# Reshaping a nanobody against a bacterial mannosyltransferase

The starting design was a nanobody (VHH) of 121 residues, modelled against a bacterial dolichyl-phosphate beta-D-mannosyltransferase.

Target sequence: MTLIAPLKKLLSLTIIVPVYNEEECLVRFCDAMDPFLQQSPMPTQVLFVNDGSRDNSLQEIKKICKNKEAYNFISLDKNYGLSTAFKAGIDHAQSTYIGYIDSDLQTSPLDFLKFFPFLAEYQMVNGIRQKRKDTFVKKISSKIANSFRRRMIQDGIADTGCPLKIMDATYAKNVPFFTGMHRFLPALFQLQGGRVKQVPVQHFERLAGYSKYHLFNRLWGPLQDTFAFRWMRKRYIRYQIAEQQQKVILQPQHD

Starting nanobody: QWQLVESGGGLVQAGGSLRLSCTASGFELSDSYNGWYRQTAGNEREWVAFIGRGHPELYADSVEGRFTISRDNAKNTVYLQMNSLKPEDTAVYYCAARNAGEEGLPAMSYWGQGTPVTVSS

In silico complex, binder last:
Amino acid sequence: MTLIAPLKKLLSLTIIVPVYNEEECLVRFCDAMDPFLQQSPMPTQVLFVNDGSRDNSLQEIKKICKNKEAYNFISLDKNYGLSTAFKAGIDHAQSTYIGYIDSDLQTSPLDFLKFFPFLAEYQMVNGIRQKRKDTFVKKISSKIANSFRRRMIQDGIADTGCPLKIMDATYAKNVPFFTGMHRFLPALFQLQGGRVKQVPVQHFERLAGYSKYHLFNRLWGPLQDTFAFRWMRKRYIRYQIAEQQQKVILQPQHD
Amino acid sequence: QWQLVESGGGLVQAGGSLRLSCTASGFELSDSYNGWYRQTAGNEREWVAFIGRGHPELYADSVEGRFTISRDNAKNTVYLQMNSLKPEDTAVYYCAARNAGEEGLPAMSYWGQGTPVTVSS
């Protein structure tokens, strides 16, 4: 019987960037991302997840990926929404760490550099947006949502809405995904026994496009999801094996 | 068997210098991401300095300009040069290395035993 030695993997990072009808932003996004890619302390790639865009986003993505070695993409057959695009990115990332950033540059890719020291101790590092550049209504709505979440979920996280994150890929792939879950991602890491660190990052105004905030519509879905999470927390399964004997099905050594 | 062994700690007067060393055995530091951390009694461990497989080196705000992290891959050792030491730098200093784990497992962290540093006024 010949045992197969464990493969040694290098530490690596895949940054997931969901894209839906963002054709105007992609060149500026790459201009901001490339400096971070040059400075990253580990092999790093960007994985665009095209969520069924109707504009020229996919063609721009293909151009970028053809011309830039560090950029790759997957394209979904239709629009499924952010949580699905994020899950697809996580499922198809093959790195030891998974990062996340929005393409609209309301956060800076260079702030990822602040996160790497904490990966030795924490399974997820999440940004806290400093000096937010949102409208007054969005600032108040975010404070209300974060206060409610903190009271109901008790995850200790000040800003779960910050898009800038780096997480251990094994923990990320084990998250139970459902529509809307991205709002509970830190708490879902904590359910696995993971630790989450919060790091101050910059926040900028969206340069192009519009944003219509609908406070009423934002309350019903998150409320329902919050109670679903509390239900799941009470029933979440964790175990540790004390002893085991499981024989590995080995392939014959051919060479 | 993996092991990280710190050395170079001790008592030093304020304004003085120390160089901490951390030598790895059982794995290669060239394949890892290394950092120095410190801890005082009753507090959480605080990050001090970080070095990746290349650059950049990163430092906590409290030590920027005073501490320098470096690595000698031939000696499988990472260093922390601490200059202009202050009494608030008094702590137990830990070396850490982080490598990819076995397939399907989280990345692995290796920690040393710690080396105490005391800065007297």
């Amino acid at each position: 019987m010949t045992l197969i030695a464990p493969l040694k993997k290098l530490l690596s990072l895949t940054i997931i960037v969901p894209v839906y009808n963002e054709e105007e932003c992609l060149v500026r996004f790459c201009d901001a991302m490339d400096p971070f890619l040059q400075q990253s302390p580990m092999p790093t790639q960007v994985l665009f997840v095209n969520d069924g865009s109707r504009d020229n986003s996919l063609q721009e993505i293909k151009k970028i990926c053809k011309n830039k070695e560090a950029y790759n993409f997957i394209s979904l057959d239709k629009n499924y929404g952010l949580s699905t695009a994020f899950k697809a990115g996580i499922d198809h990332a093959q790195s030891t760490y998974i990062g996340y950033i929005d393409s609209d540059l309301q956060t800076s890719p260079l702030d990822f550099l602040k996160f790497f020291p904490f990966l030795a101790e924490y399974q997820m590092v999440n940004g806290i947006r400093q000096k937010r550049k949102d409208t007054f209504v969005k600032k108040i709505s975010s404070k209300i949502a974060n206060s409610f979440r903190r009271r109901m979920i008790q995850d200790g996280i000040a800003d779960t809405g910050c898009p800038l994150k780096i997480m251990d890929a094994t923990y990320a792939k084990n998250v139970p995904f459902f529509t809307g879950m991205h709002r509970f991602l830190p708490a879902l890491f904590q359910l696995q026994g993971g630790r989450v660190k919060q790091v101050p990052v910059q926040h900028f105004e969206r340069l192009a496009g519009y944003s219509k905030y609908h406070l009423f519509n934002r309350l019903w879905g998150p409320l329902q999801d919050t109670f679903a999470f509390r239900w799941m927390r009470k029933r979440y399964i964790r175990y540790q094996i004390a002893e085991q004997q499981q024989k590995v099905i080995l392939q014959p050594q051919h060479d | 068997q993996w092991q990280l062994v710190e050395s170079g700690g001790g008592l030093v007067q304020a304004g003085g210098s120390l160089r901490l060393s951390c030598t790895a055995s059982g794995f290669e530091l060239s394949d890892s991401y290394n950092g120095w951390y410190r801890q005082t009694a009753g507090n959480e461990r605080e990050w001090v300095a970080f070095i990746g497989r290349g650059h950049p080196e990163l430092y906590a705000d409290s030590v920027e300009g005073r501490f320098t992290i470096s690595r000698d891959n031939a000696k499988n050792t990472v260093y922390l040069q601490m200059n202009s030491l202050k009494p608030e730098d008094t702590a137990v200093y830990y070396c850490a290395a982080r490598n990819a784990g076995e397939e399907g497992l989280p990345a692995m962290s290796y920690w040393g035993q710690g080396t105490p540093v005391t800065v007297s006024s």

Residues are numbered sequentially along each chain, without an antibody numbering scheme. The nanobody sat across a helical stretch of the target running from Phe116 to Glu121, meeting it with framework residues Tyr37, Trp47 and Trp111 and with Phe50 of CDR2. CDR1 reached the target loops around Lys8 and Pro41, while CDR3 extended from target Lys9 past Ala120 to Tyr171.

All structures and changes in binding described here were computed, and none was measured in the laboratory. Each step made a replacement in the current lead, the best design up to that point.

## Step 1. A107K

Ala107 in CDR3 donated a backbone hydrogen bond to target Asp168. Lysine here was predicted to destabilize the complex severely, and the starting design remained the current lead. The variant could not be placed reliably on the target, which suggested that a long, charged side chain did not fit where the backbone approached so closely.

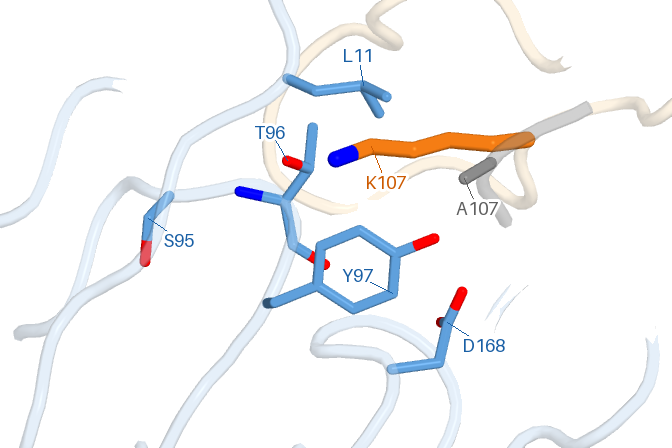
A107K laid onto the earlier pose, with the old side chain in gray, the new one in orange and target residues, including Tyr97 and Asp168, in blue. These views use one predicted model apiece and draw its polar contacts as dashes; some don't hold up in repeat predictions, and the text doesn't count them.

## Step 2. R98I

Arg98 in CDR3 formed a salt bridge with target Asp168 and a hydrogen bond with Tyr97. It also lay against target Leu119 and Ala120 and bonded to their backbone. The isoleucine variant ranked far higher and became the current lead.

Ile98 gave up the polar interactions but kept the packing and added target Leu11. Binder His55 also gained contact with target Met42, and binder Ala100 with target Leu11. A compact hydrocarbon probably suited these nonpolar neighbours better, since arginine's bonds may not have repaid the cost of removing water from its charge.

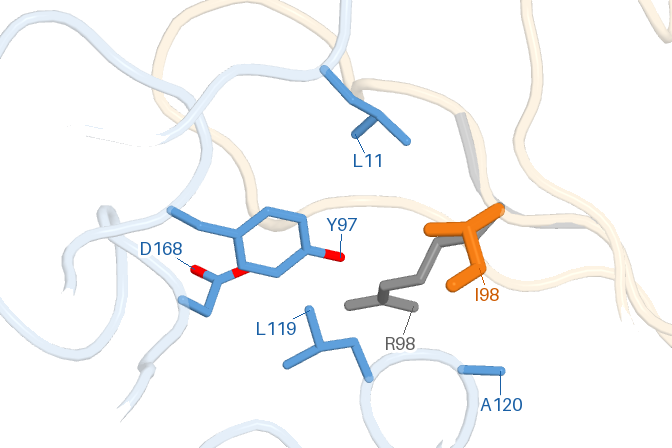
R98I among target Leu11, Tyr97, Leu119, Ala120 and Asp168.

## Step 3. A100V

Ala100 in CDR3 nestled against target Lys9, Leu10 and Leu11. Valine was predicted to be very harmful and was not kept. No dependable binding geometry emerged, so crowding could only be inferred: the alanine methyl may already have filled the space beside this loop.

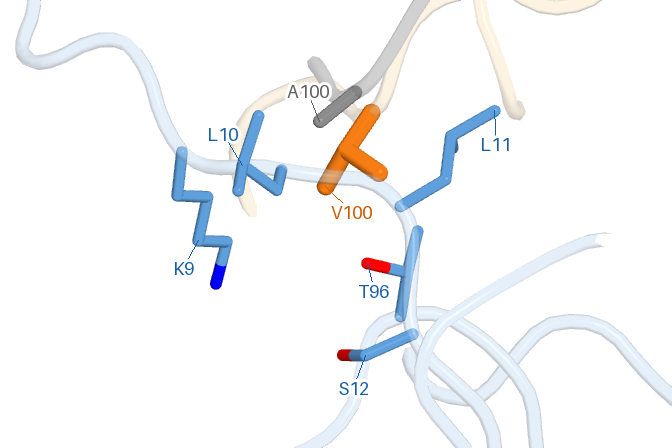
A100V laid onto the earlier pose beside target Lys9, Leu10 and Leu11.

## Step 4. R53L

Arg53 in CDR2 rested on target Leu10. Leucine left the ranking essentially unchanged, and the current lead stood. Leu53 lay against target Leu11 instead and formed a hydrogen bond with target Pro41, backbone to backbone. The two arrangements were apparently of similar value.

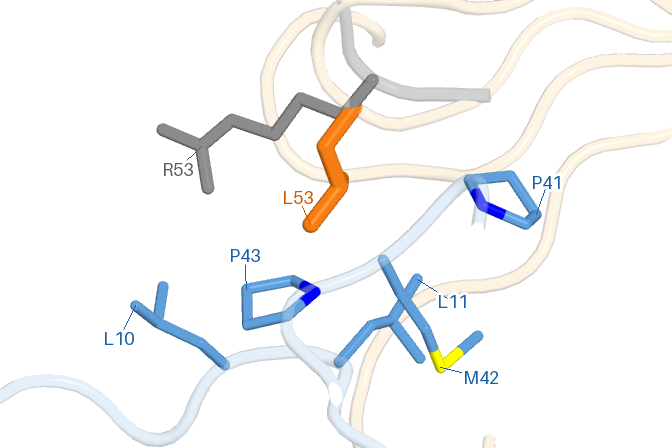
R53L near target Leu10, Leu11 and Pro41.

## Step 5. F50Y

The ring of binder Phe50 contacted target Pro41, Phe116 and Pro117. With tyrosine the design ranked far lower and was set aside. Its placement became uncertain, plausibly because the added hydroxyl had neither room nor a hydrogen-bonding partner in this nonpolar patch.

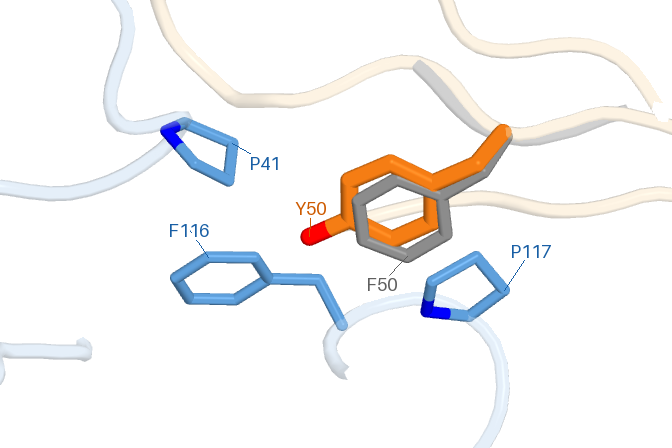
F50Y laid onto the earlier pose against target Pro41, Phe116 and Pro117.

## Step 6. N99T

Asn99 in CDR3 only grazed target Leu11. Threonine was predicted to be harmless but offered no gain and was not adopted. It made the same marginal contact. Binder His55 lost its interactions with target Ser40 and Met42, suggesting that these contributed little.

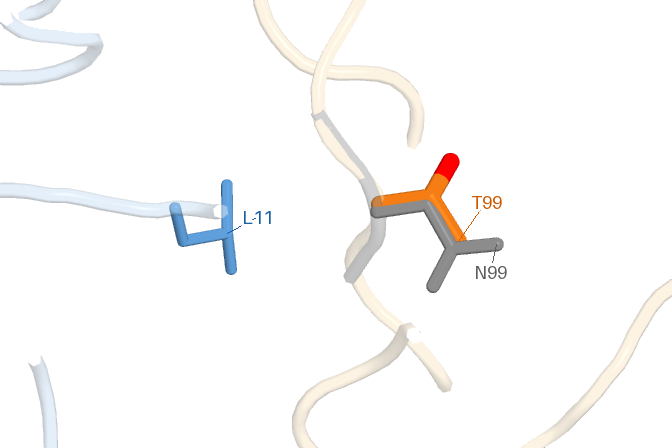
N99T beside target Leu11.

## Step 7. G52Q

Gly52 in CDR2 made slight contact with target Pro41. Glutamine was predicted to destabilize the complex, so glycine stayed.

Gln52 packed against target Leu10 and bonded to the backbone of Leu11, and binder His55 reached target Pro43. However, binder Asp31 lost its salt bridge to target Lys8, while binder Phe50 and His55 lost packing with target Pro41 and Ser40, respectively. Making room for the side chain probably cost more than its new contacts returned.

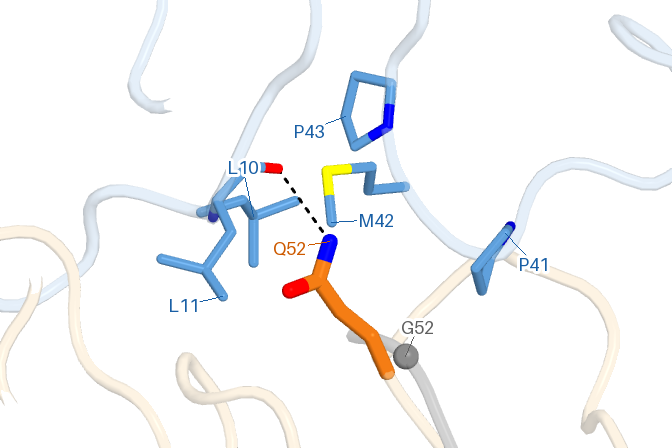
G52Q near target Leu10, Leu11 and Pro41, with the old binder laid onto the new pose.

## Step 8. P56Y

Pro56 in CDR2 leaned on target Gln39. The tyrosine variant ranked level with the current lead and was not carried forward. Tyr56 met target Pro41, while binder His55 lost its contacts with target Ser40 and Pro41, so gain and loss may have cancelled.

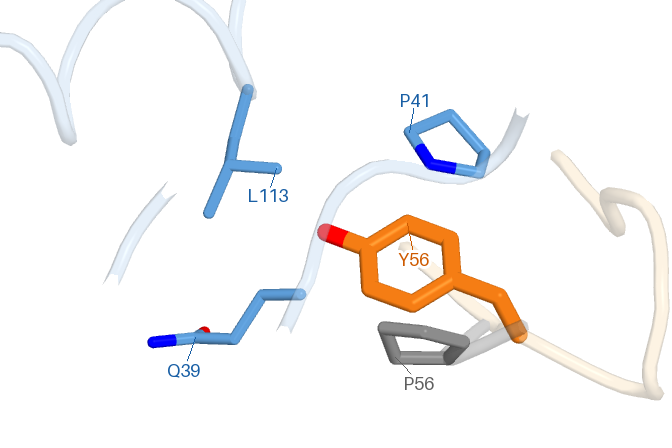
P56Y with target Gln39, Pro41 and Leu113.

## Step 9. F50H

Histidine replaced binder Phe50, the residue covering target Pro41, Phe116 and Pro117. This was predicted to be very harmful, and phenylalanine was retained. The model gave no trustworthy complex. Taken with the tyrosine result, this suggested that aromaticity was insufficient and that the patch favored a wholly nonpolar ring.

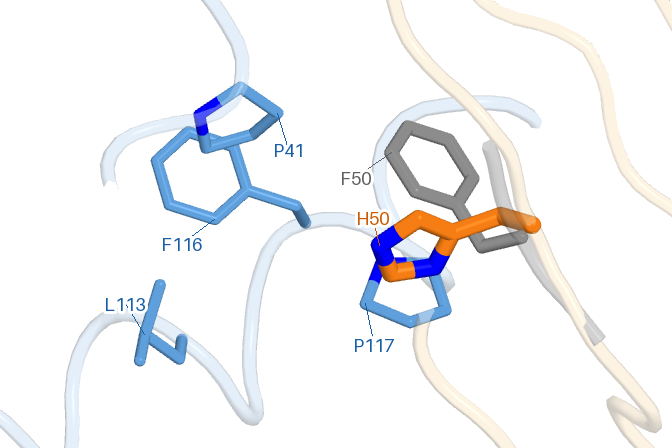
F50H laid onto the earlier pose near target Pro41, Phe116 and Pro117.

## Step 10. E102R

Glu102 in CDR3 had no consistent partner on the target. Reversing its charge was predicted to be neutral, and the current lead was unchanged.

Arg102 reached target Leu7. Binder Gly101 and Glu103 formed backbone hydrogen bonds with target Lys8 and Pro6, respectively, and binder Ala100 exchanged target Lys9 for Lys8. The salt bridge from binder Asp31 disappeared, as did the contact of binder His55 with target Met42. These losses may have offset the additions.

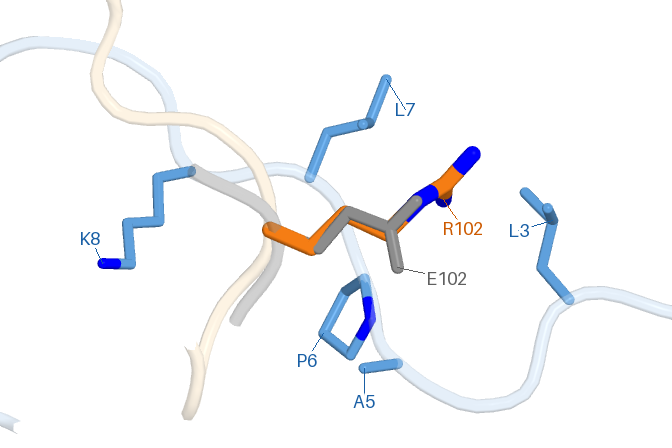
E102R beside target Pro6, Leu7 and Lys8.

## Step 11. A100M

Binder Ala100, tucked against target Lys9, Leu10 and Leu11, was changed to methionine. The variant ranked far lower and was dropped. As with valine, no reliable pose was found. That both a branched and a flexible side chain fared so poorly pointed to a limit on size.

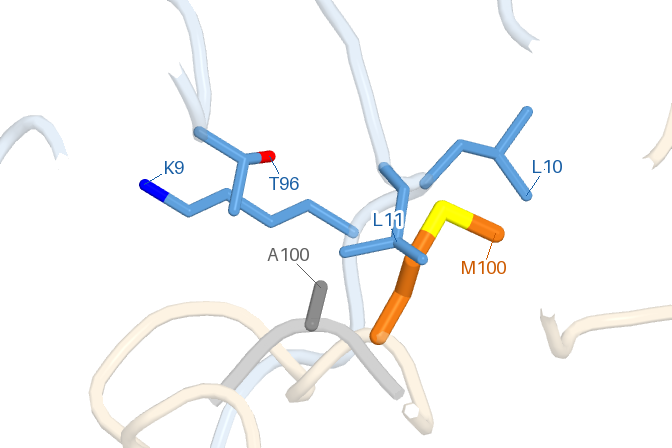
A100M laid onto the earlier pose near target Lys9, Leu10, Leu11 and Thr96.

## Step 12. L105T

Leu105 in CDR3 used its backbone to hydrogen bond with target Thr170. Threonine made no appreciable difference to the ranking and was not kept. The bond persisted, as might be expected of an interaction that did not involve the side chain.

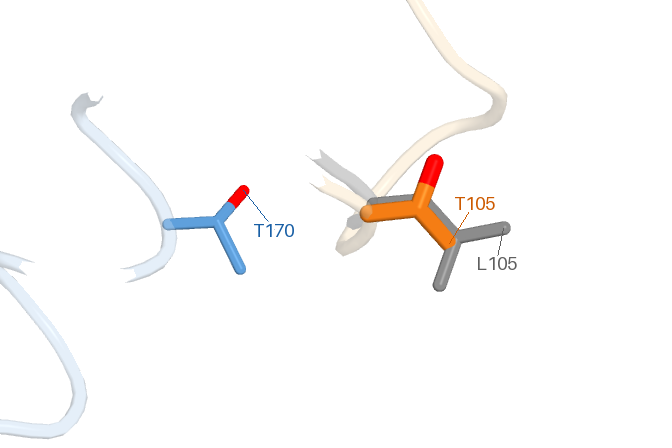
L105T next to target Thr170.

## Step 13. Y33I

Tyr33 in CDR1 spanned target Leu11, Pro41 and Met42 and formed a hydrogen bond to the Pro41 backbone. Isoleucine was predicted to stabilize the complex, and R98I+Y33I became the current lead.

Ile33 touched only target Leu11. Binder Pro56 gained contact with target Pro41, while binder His55 lost its hold on target Ser40 and Pro41. The smaller residue may have let CDR2 settle more comfortably, although the contacts alone did not explain the gain.

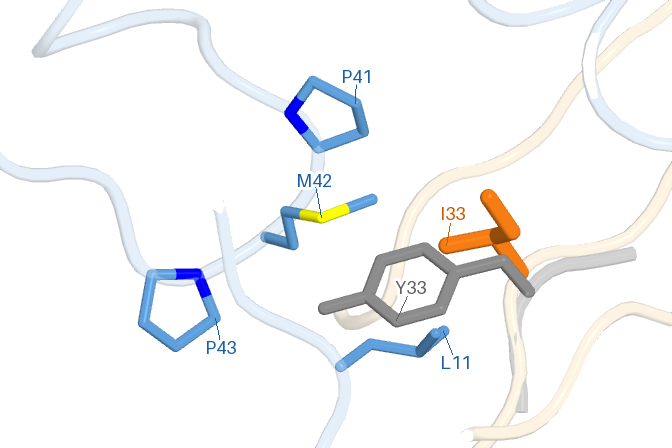
Y33I with target Leu11, Pro41, Met42 and Pro43.

## Step 14. A107P

In the current lead, Ala107 touched target Tyr97 and retained its backbone bond to Asp168. Proline was predicted to be harmless, though not helpful, and alanine stayed.

Pro107 still met target Tyr97 but, lacking an amide hydrogen, could not donate the bond. Binder Leu105 also lost its bond to target Thr170, and binder Pro106 its contact with target Tyr171. Comparison with lysine suggested that a compact, uncharged residue mattered more here than the hydrogen bond.

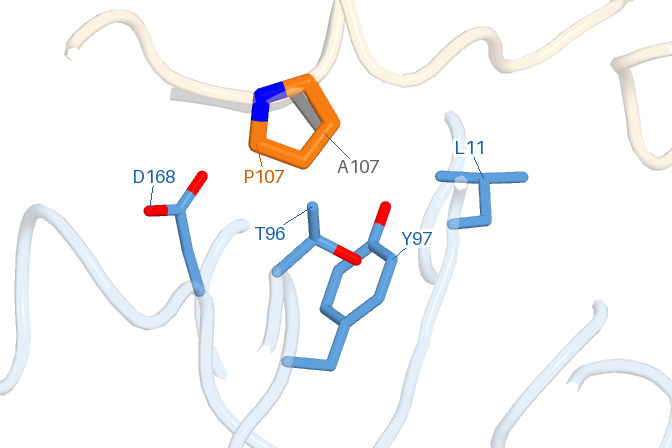
A107P near target Tyr97 and Asp168.

## Step 15. S109M

Ser109 in CDR3 sat against target Ala120 and hydrogen bonded to its backbone. Methionine was predicted to destabilize the complex greatly and was rejected. It still touched Ala120 but lacked the bond, and binder Trp47 and Ala107 lost packing with target Phe118 and Tyr97, respectively. Both the missing hydroxyl and the extra bulk may have contributed.

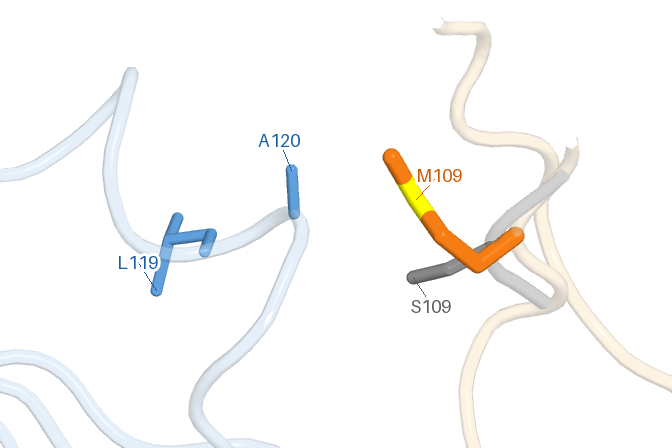
S109M beside target Leu119 and Ala120.

## Step 16. G101M

Gly101 in CDR3 brushed target Lys9. With methionine the design ranked about the same, leaving the current lead in place. Met101 scarcely engaged Lys9 either, and binder Asp31 lost packing with target Lys8. The added side chain probably pointed mostly into solvent.

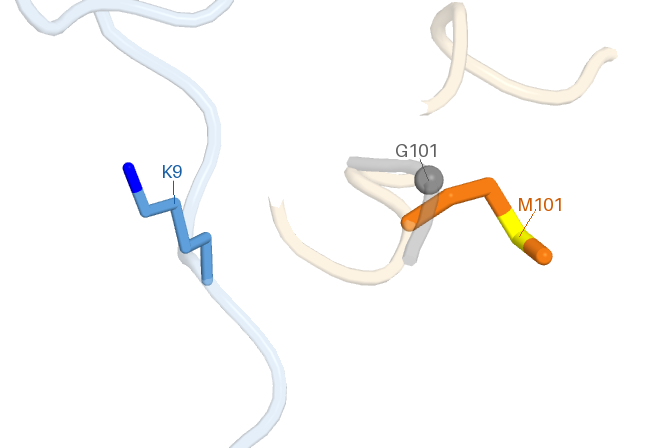
G101M near target Lys9.

## Step 17. I98D

Binder Ile98 lay against target Leu119 and Ala120. Aspartate was predicted to be very harmful, so isoleucine remained. No convincing bound arrangement was obtained. Burying a carboxylate among nonpolar residues was probably costly, consistent with the earlier preference for isoleucine over charged arginine.

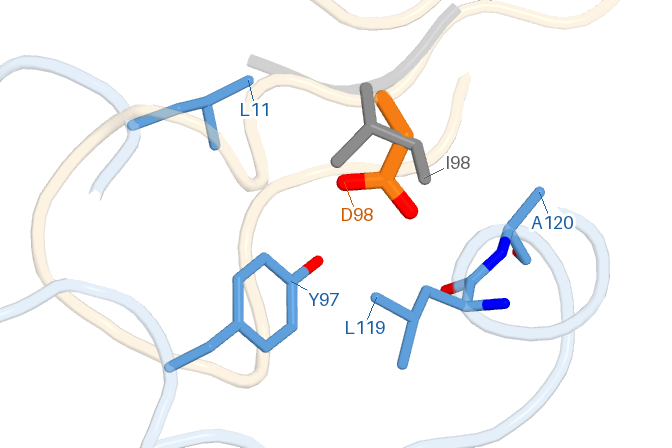
I98D laid onto the earlier pose among target Leu11, Tyr97, Leu119 and Ala120.

## The resulting design and what the target favors

The best design carried Y33I+R98I. It ranked far higher than the start, and its interface was predicted with confidence.

Final nanobody: QWQLVESGGGLVQAGGSLRLSCTASGFELSDSINGWYRQTAGNEREWVAFIGRGHPELYADSVEGRFTISRDNAKNTVYLQMNSLKPEDTAVYYCAAINAGEEGLPAMSYWGQGTPVTVSS

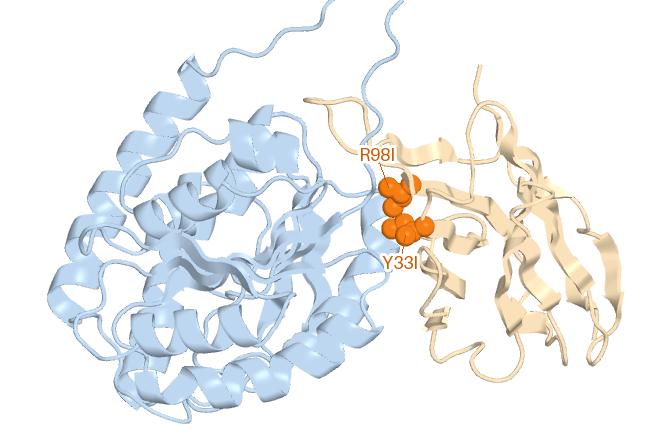
The whole final complex, with the target in pale blue, the binder in pale orange and the Y33I+R98I side chains as orange spheres.

The predictions favored a closely fitted, largely nonpolar interface. Its main supports appeared to be binder Phe50 on target Pro41, Phe116 and Pro117, and binder Ile98 on target Leu119 and Ala120. At binder position 33, facing target Leu11, isoleucine was preferred to tyrosine. Framework Tyr37, Trp47 and Trp111 lined the target helix, although their importance was not tested.

Around these, the predictions favored small binder residues: glycine at 52, alanine at 100, alanine or proline at 107, and serine at 109, where it bonded to the target backbone. Positions 53, 56, 99, 101, 102 and 105 each tolerated the one alternative tried, without gain. For predicted binding, the changes to avoid were charge at 98, a more polar ring at 50, and long or bulky side chains at 52, 100, 107 and 109.